Minibinder variants against a Lactococcus DUF5648 domain-containing protein

The target is a DUF5648 domain-containing protein from Lactococcus.

Target sequence: MRKTTILTSICLMGTAVLLGSINTSNVSADTQENTEIGIIYRVYNPNTGEHVYTNSIFEESRLFDIGWKDEGEAFYIPEFEVGKDNSNQGPLVSRLYNPNAGDHFYTSNQYEISELVKKGWKRDQIIFPTAKVGIPVYRLYNPNAIVGAHFYTTSSFERDNLVNHGWRYEGVAFNSVNSMGGTTK

Starting binder sequence: MIEEKMEKALEEFREVLKELGIKEDLFQEFKKDVKEAFDSPEFEELFAQKQAEFIREIQEKNGGMSEETYSKLHKALLRLVRKLSALKEELEQ

Modelled complex:
Amino acid sequence: MRKTTILTSICLMGTAVLLGSINTSNVSADTQENTEIGIIYRVYNPNTGEHVYTNSIFEESRLFDIGWKDEGEAFYIPEFEVGKDNSNQGPLVSRLYNPNAGDHFYTSNQYEISELVKKGWKRDQIIFPTAKVGIPVYRLYNPNAIVGAHFYTTSSFERDNLVNHGWRYEGVAFNSVNSMGGTTK
Amino acid sequence: MIEEKMEKALEEFREVLKELGIKEDLFQEFKKDVKEAFDSPEFEELFAQKQAEFIREIQEKNGGMSEETYSKLHKALLRLVRKLSALKEELEQ
């Protein structure tokens, strides 16, 4: 058990070093394309209007127990897998939490992370990878909200509906994958 | 007893997997992993890792998974997690 955990961690660190390099010939002709995915769940607080996104089913469970509504799978992300072609792995999304408002924000943009941390936001335990090429996740901002000011969706219908209700479209926050690990809807 | 309650929760999960056509050997591997994770001080982290492995194995076998199958599997996993979390809290009292 400990050896398996240590080996997994070592492999991840070794792979991260390789991903920090310019493309090399280290990928063999036999390397299979990685279609491994993770699931990002969306939960909704009907009392505040906030949507929370999490890759933790335990967090989802705790939110459900206190009255949040399970809204299912929001989008999929490309999980790293040792021994596969992981070349489509993009930057990591961090979740940031505002302890004063209770609000959450999701970004892979290091400048945004730095500025929010300077303003007192805190990174929490939720982190997930993105795709370099994939399905756009749109970010929308509600200028009238204190909590739940941002919404994230792959649905152009949800995006356009929210814009019609006064939300501001802020562009593509990051890319996701489809439920099979592919890059198109 | 906690062990009895865990076995019952896992059996309920198994029945959903059977309805979804997921092979018994995949369930037995996951059950073993869940028990290992439950005994770990890093329960949630280890469970999440094993859940991802379990879903990957299902996807590889079927060439993907329909949104309906994902939804049903997710609800079953959520139910299992709620029961395991309650048992974990019971242990820590």

All structures and binding effects here are computed rather than measured, so however plausible, they remain predictions.

1. The first round puts Y70A and R82F into helix 4 of the starting binder. Tyr70 lies against target Ile37, Ile39, Tyr76 and Ser179, while Arg82 touches target Ser61 and Phe64 and forms a salt bridge with target Asp65. The pair is predicted to destabilize the complex greatly, and no reliable binding mode emerges. Losing the ring's packing, the salt bridge or both could be responsible.

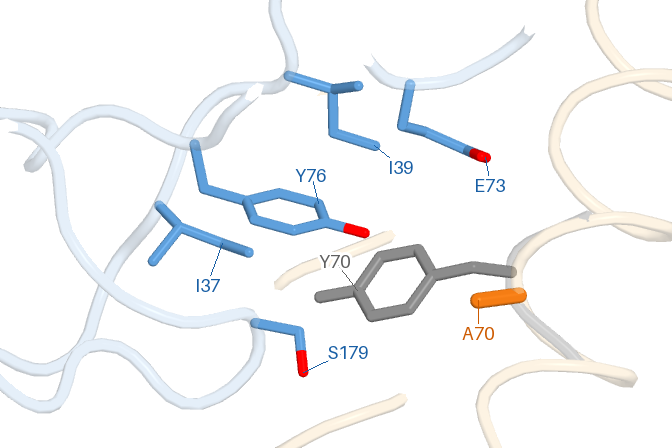
Y70A, overlaid on the earlier pose near target Ile37, Ile39 and Tyr76, with the old side chain gray, the new one orange and target residues blue. Only one of the repeated predictions is pictured each time, with dashes for its possible hydrogen bonds; the text counts only contacts that most of the models share.

2. F43Y and S85M alter two binder residues near target Phe58, which Phe43 rests against and Ser85 only grazes. The variant is a far poorer predicted binder than the start and cannot be placed with confidence. An added hydroxyl or a longer side chain may crowd the target's ring.

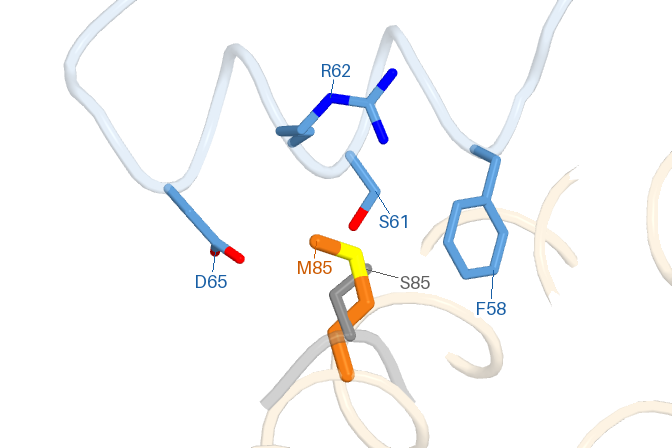
S85M beside target Phe58, Ser61, Arg62 and Asp65.

3. V81M lengthens a helix 4 residue that sits against target Ile57 and Phe58. The modelled interaction gets much weaker, leaving the binder's position uncertain. As a lone mutation, it suggests that this hydrophobic spot fits compact, branched valine better than long, flexible methionine.

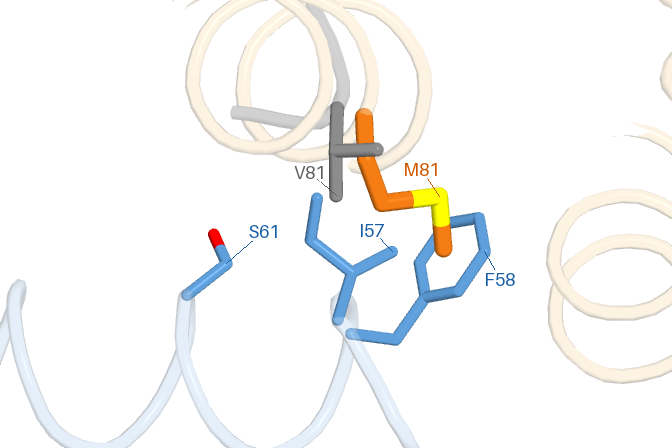
V81M, overlaid on the earlier pose, with target Ile57, Phe58 and Ser61.

4. This round combines E36W and H74V. Binder Glu36, in helix 2, has no lasting target contact, whereas His74, in helix 4, touches target Tyr41 and Ile57 and hydrogen-bonds to target Glu60. Predicted binding falls sharply, with no dependable pose. Valine cannot make that hydrogen bond, which is a likely cause, although the tryptophan may contribute.

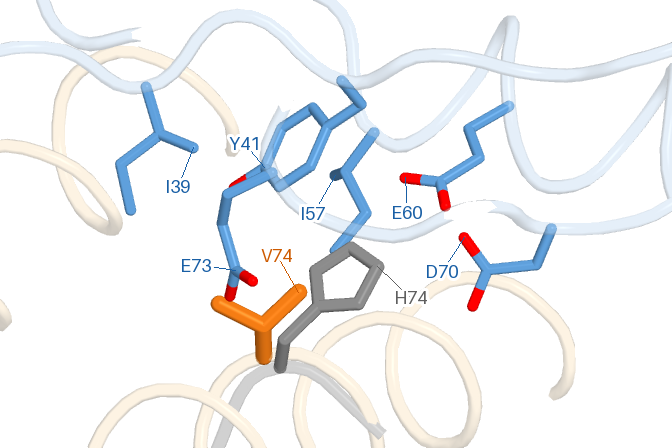
H74V, overlaid on the earlier pose, with target Tyr41, Ile57, Glu60 and Asp70.

5. R79E reverses the charge of a helix 4 residue that makes no consistent contact with the target. The result is a much better predicted binder and replaces the start as the current lead. Glu79 also stays off the target, and the only new proximity is between like charges, binder Glu60 and target Glu36. The contacts do not explain the gain.

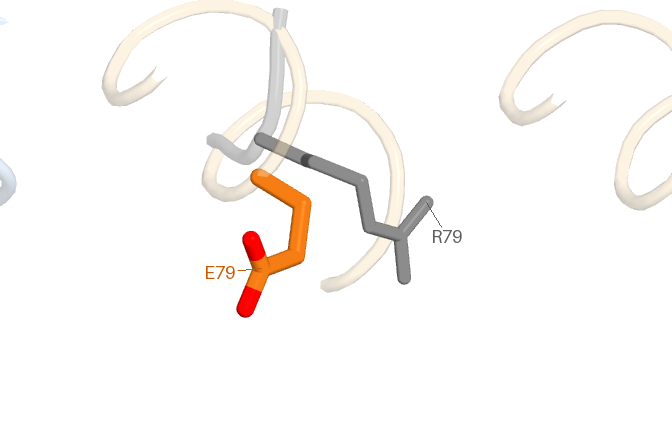
R79E, with no target residue near enough to draw.

6. F43R and Q51V fall in helix 3, where Phe43 meets target Phe58 and Gln51 brushes target Ile57. Compared with the current lead, the modelled interaction gets far weaker. Arg43 still reaches target Phe58 and Val51 skims target Tyr41, but the binder shifts, and its Tyr70 trades target Ile39 for Glu73. Together with round 2, this hints that position 43 prefers a nonpolar ring, though neither round isolates it.

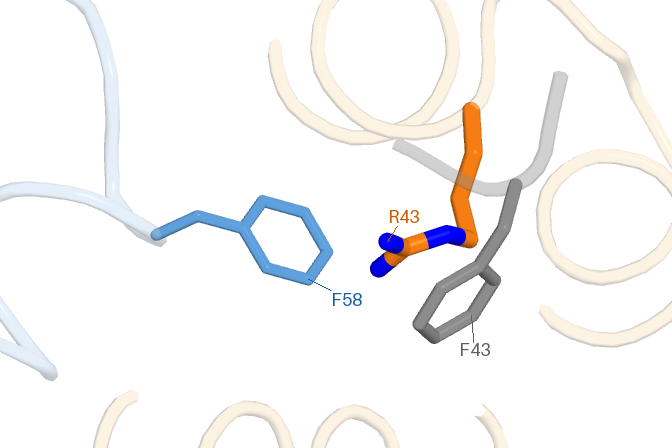
F43R next to target Phe58.

7. Next come E44D and E67Q. Glu44, in helix 3, leans on target Phe58 and forms a salt bridge with target Arg62, and Glu67, in helix 4, lightly contacts target Tyr76 and Ser179. The mutations are predicted to destabilize the complex severely, and no pose is trustworthy. Aspartate keeps the charge but may lack the reach for the bridge, and neutralizing position 67 could also matter.

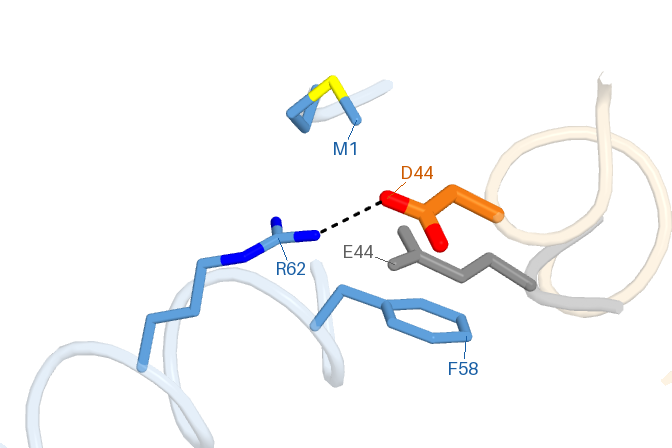
E44D with target Phe58 and Arg62.

8. E44N replaces the same partner of target Phe58 and Arg62, while R56K changes the helix 3 arginine paired with target Glu36. This variant is a poorer predicted binder. Lys56 preserves its salt bridge, whereas Asn44 retains only the contact with target Phe58, so the missing bridge to target Arg62 is the likelier cause.

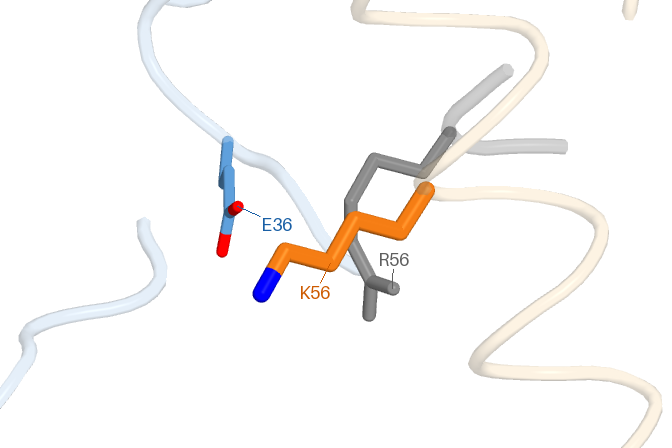
R56K with target Glu36.

9. Q59V and E67F make two peripheral residues hydrophobic. Gln59 grazes target Ile37 and Ser179, and Glu67 just reaches target Tyr76 and Ser179. A much weaker modelled interaction follows. The binder adopts a different pose in which neither new residue holds a contact, perhaps because the polar originals help favor the earlier arrangement.

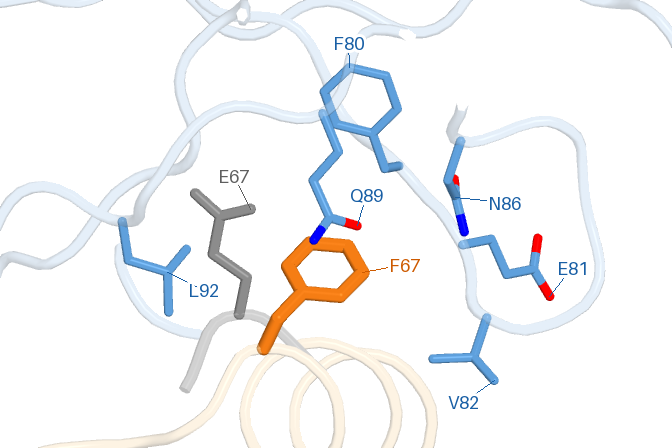
E67F, with the old binder overlaid on the new pose, near target Phe80, Glu81 and Val82.

10. A48Q extends a helix 3 residue with no regular target partner, and Y70R replaces the ring lying on target Ile37, Ile39, Tyr76 and Ser179. Together they are predicted to stabilize the complex greatly, and both join R79E in the current lead. In a shifted pose, Gln48 hydrogen-bonds to target Ser56 and touches target Phe58. Arg70 stays against target Ile39, forms a salt bridge with target Glu73 and hydrogen-bonds to target Tyr76. Both long polar side chains seem to find complementary partners, and either could account for the gain.

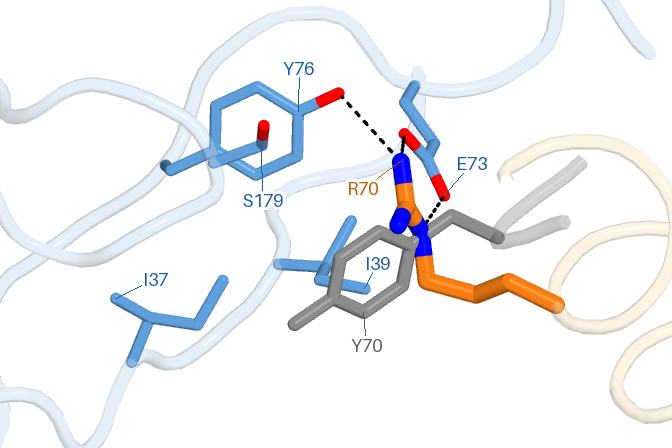
Y70R among target Ile37, Ile39, Glu73, Tyr76 and Ser179.

11. Q51M and A52L change neighbors in helix 3. Gln51 now rests on target Ile57, and Ala52 has no persistent contact. The modelled interaction gets stronger, so the current lead takes both mutations. Met51 remains on target Ile57 and Leu52 covers target Gly38 and Ile39, plausibly burying more nonpolar surface. The binder also shifts: Gln48 moves its hydrogen bond to the backbone of target Asn55, Gln59 engages target Ser179 and Met180, and Arg70 leaves target Ile39.

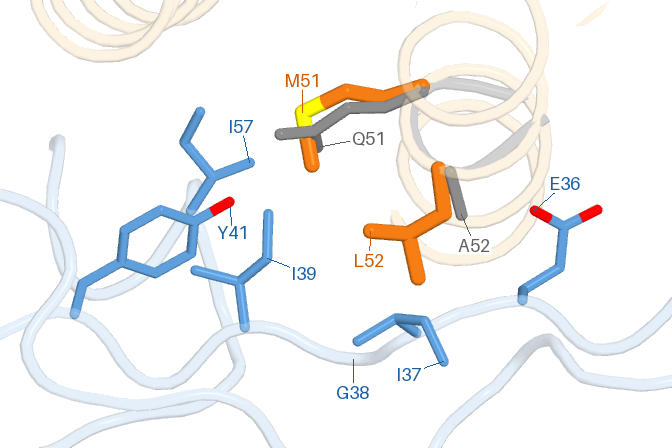
Q51M and A52L, with the old binder overlaid on the new pose, near target Gly38, Ile39 and Ile57.

12. D33P alters a helix 2 residue outside the interface, and Q59L replaces a glutamine that hydrogen-bonds to the backbone of target Ser179 and touches target Met180. Predicted binding is about the same, and neither mutation is kept. Leu59 holds on to target Met180 without the hydrogen bond, so that bond may be dispensable or offset by nonpolar packing.

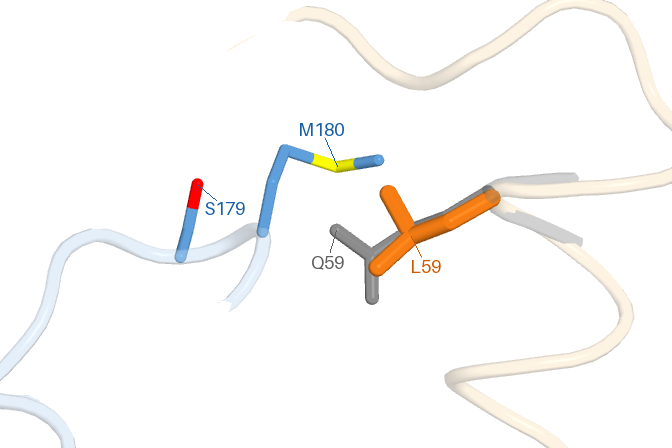
Q59L beside target Ser179 and Met180.

13. Q49Y puts a ring in helix 3 where Gln49 brushes target Thr4. The modelled interaction is essentially unchanged, and the current lead stands. Tyr49 finds no lasting partner, which suggests the position contributes little.

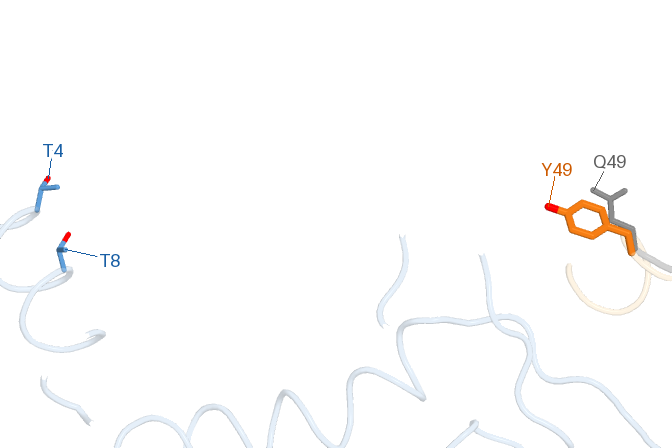
Q49Y with target Thr4 and Thr8.

14. E44W replaces the glutamate that contacts target Phe58 and Arg62, and E45D shortens its unengaged neighbor. The pair is predicted to destabilize the complex. Trp44 lies on target Phe58 without a salt bridge, Asp45 meets target Leu12, and binder Phe43 and Phe47 both lose target Phe58. The bulky indole may displace those rings as well as costing the charge pair.

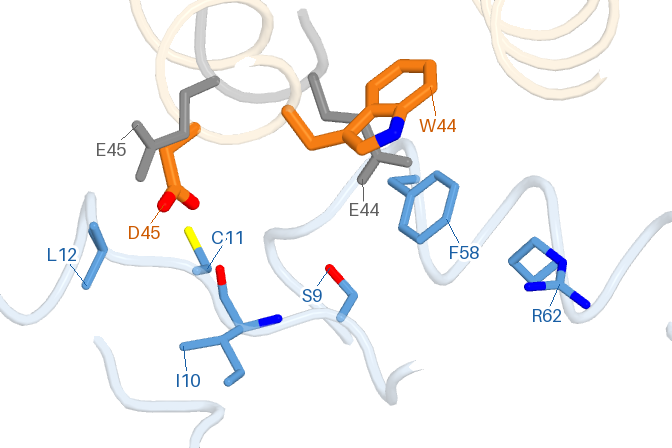
E44W and E45D with target Leu12, Phe58 and Arg62.

15. E45K reverses the charge of binder Glu45, which has no stable target contact. The variant is neither a better nor a poorer predicted binder and is set aside. Lys45 is equally unengaged, though binder Leu52 picks up target Glu36. This tolerance points toward E44W as the trouble in round 14, without proving it.

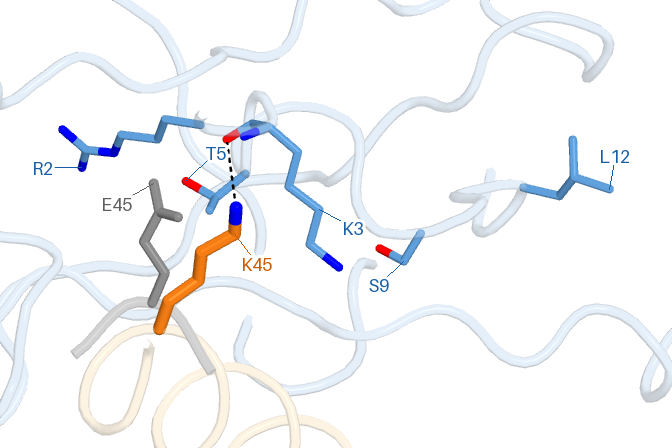
E45K near target Arg2, Lys3 and Leu12.

16. I2A trims a helix 1 residue away from the interface, and E53K replaces a helix 3 glutamate close to the like-charged target Glu36. The predicted stability of the complex hardly moves, and the current lead is retained. Lys53 and binder Leu52 both touch target Glu36, but no salt bridge forms. The original repulsion probably costs little.

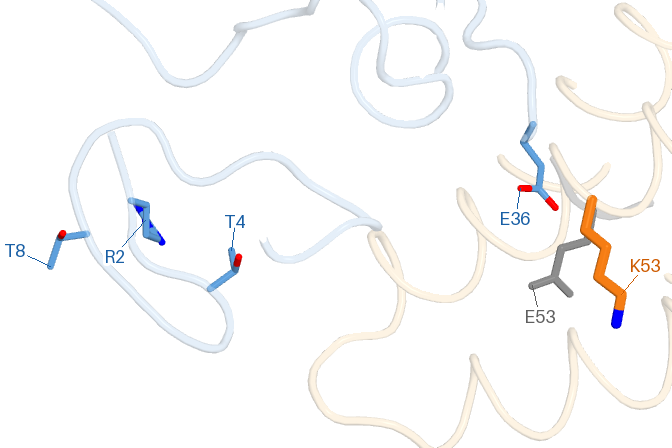
E53K with target Arg2, Thr4, Thr8 and Glu36.

17. Q49N shortens the residue skimming target Thr4, and M51W enlarges the one resting on target Ile57. The result is a far poorer predicted binder. Asn49 grazes target Thr4 and Thr5 and Trp51 still meets target Ile57. Despite some new helix 4 contacts, binder Arg70 loses target Tyr76 and binder Gln59 loses target Met180. Since position 49 tolerates tyrosine, tryptophan's bulk is the more probable cause.

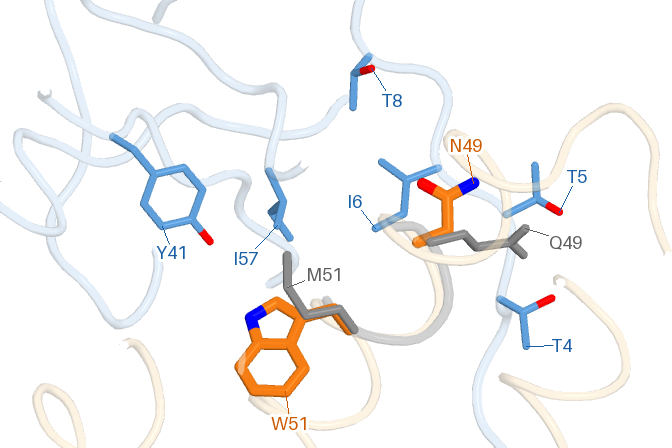
Q49N and M51W with target Thr4, Thr5, Tyr41 and Ile57.

18. E53Y and E57Q remove two charges from helix 3, where Glu53 sits near target Glu36 and Glu57 has no regular contact. The modelled interaction stays about as strong, and neither is carried forward. The pose shifts, with Tyr53 only brushing target Glu36 and Gln57 still free, again suggesting that these charges matter little.

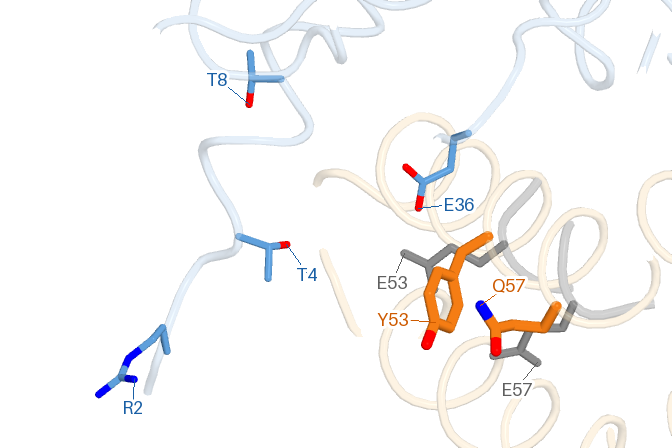
E53Y and E57Q with target Arg2, Thr4, Thr8 and Glu36.

The best design overall is the lead from round 11, a far better predicted binder than the start. It carries A48Q, Q51M, A52L, Y70R and R79E.

Final binder sequence: MIEEKMEKALEEFREVLKELGIKEDLFQEFKKDVKEAFDSPEFEELFQQKMLEFIREIQEKNGGMSEETRSKLHKALLELVRKLSALKEELEQ

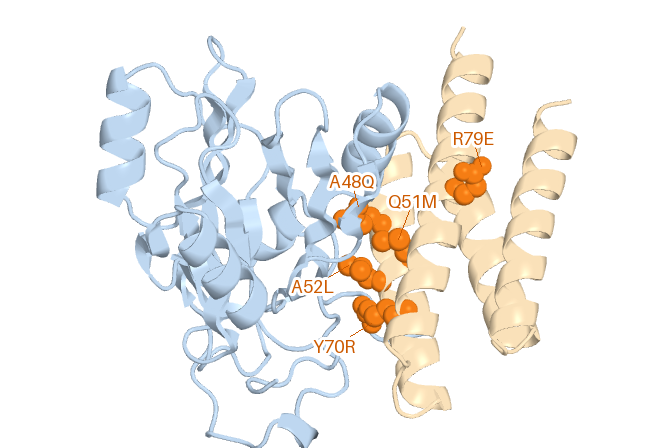
The whole final complex, with the target pale blue, the binder pale orange and side chains that differ from the start as orange spheres.

The predictions favor a binder whose helices 3 and 4 cover target Ile57 and Phe58 with well-fitted nonpolar side chains: rings at Phe43 and Phe47, a flexible Met51 and a compact Val81. Binder Leu52 extends this surface to target Gly38 and Ile39, and binder Leu78 to target Ser61 and Phe64.

Around that patch, they favor polar residues with enough reach. Binder Glu44, Arg56, Arg70 and Arg82 form salt bridges with target Arg62, Glu36, Glu73 and Asp65, respectively. Binder His74 hydrogen-bonds to target Glu60 and Asp70, and binder Gln48 to the backbone of target Asn55 and Ile57. Glutamate is strongly preferred to arginine at binder position 79, for no reason visible in the contacts, while positions 45, 49 and 53 appear permissive.

The clearest thing to avoid in the binder is methionine at 81. With less certainty, because these mutations come in pairs, the predictions also disfavor replacing Phe43, Glu44, Glu67, His74 or Arg82, cutting position 70 back to alanine, and placing valine or tryptophan at 51.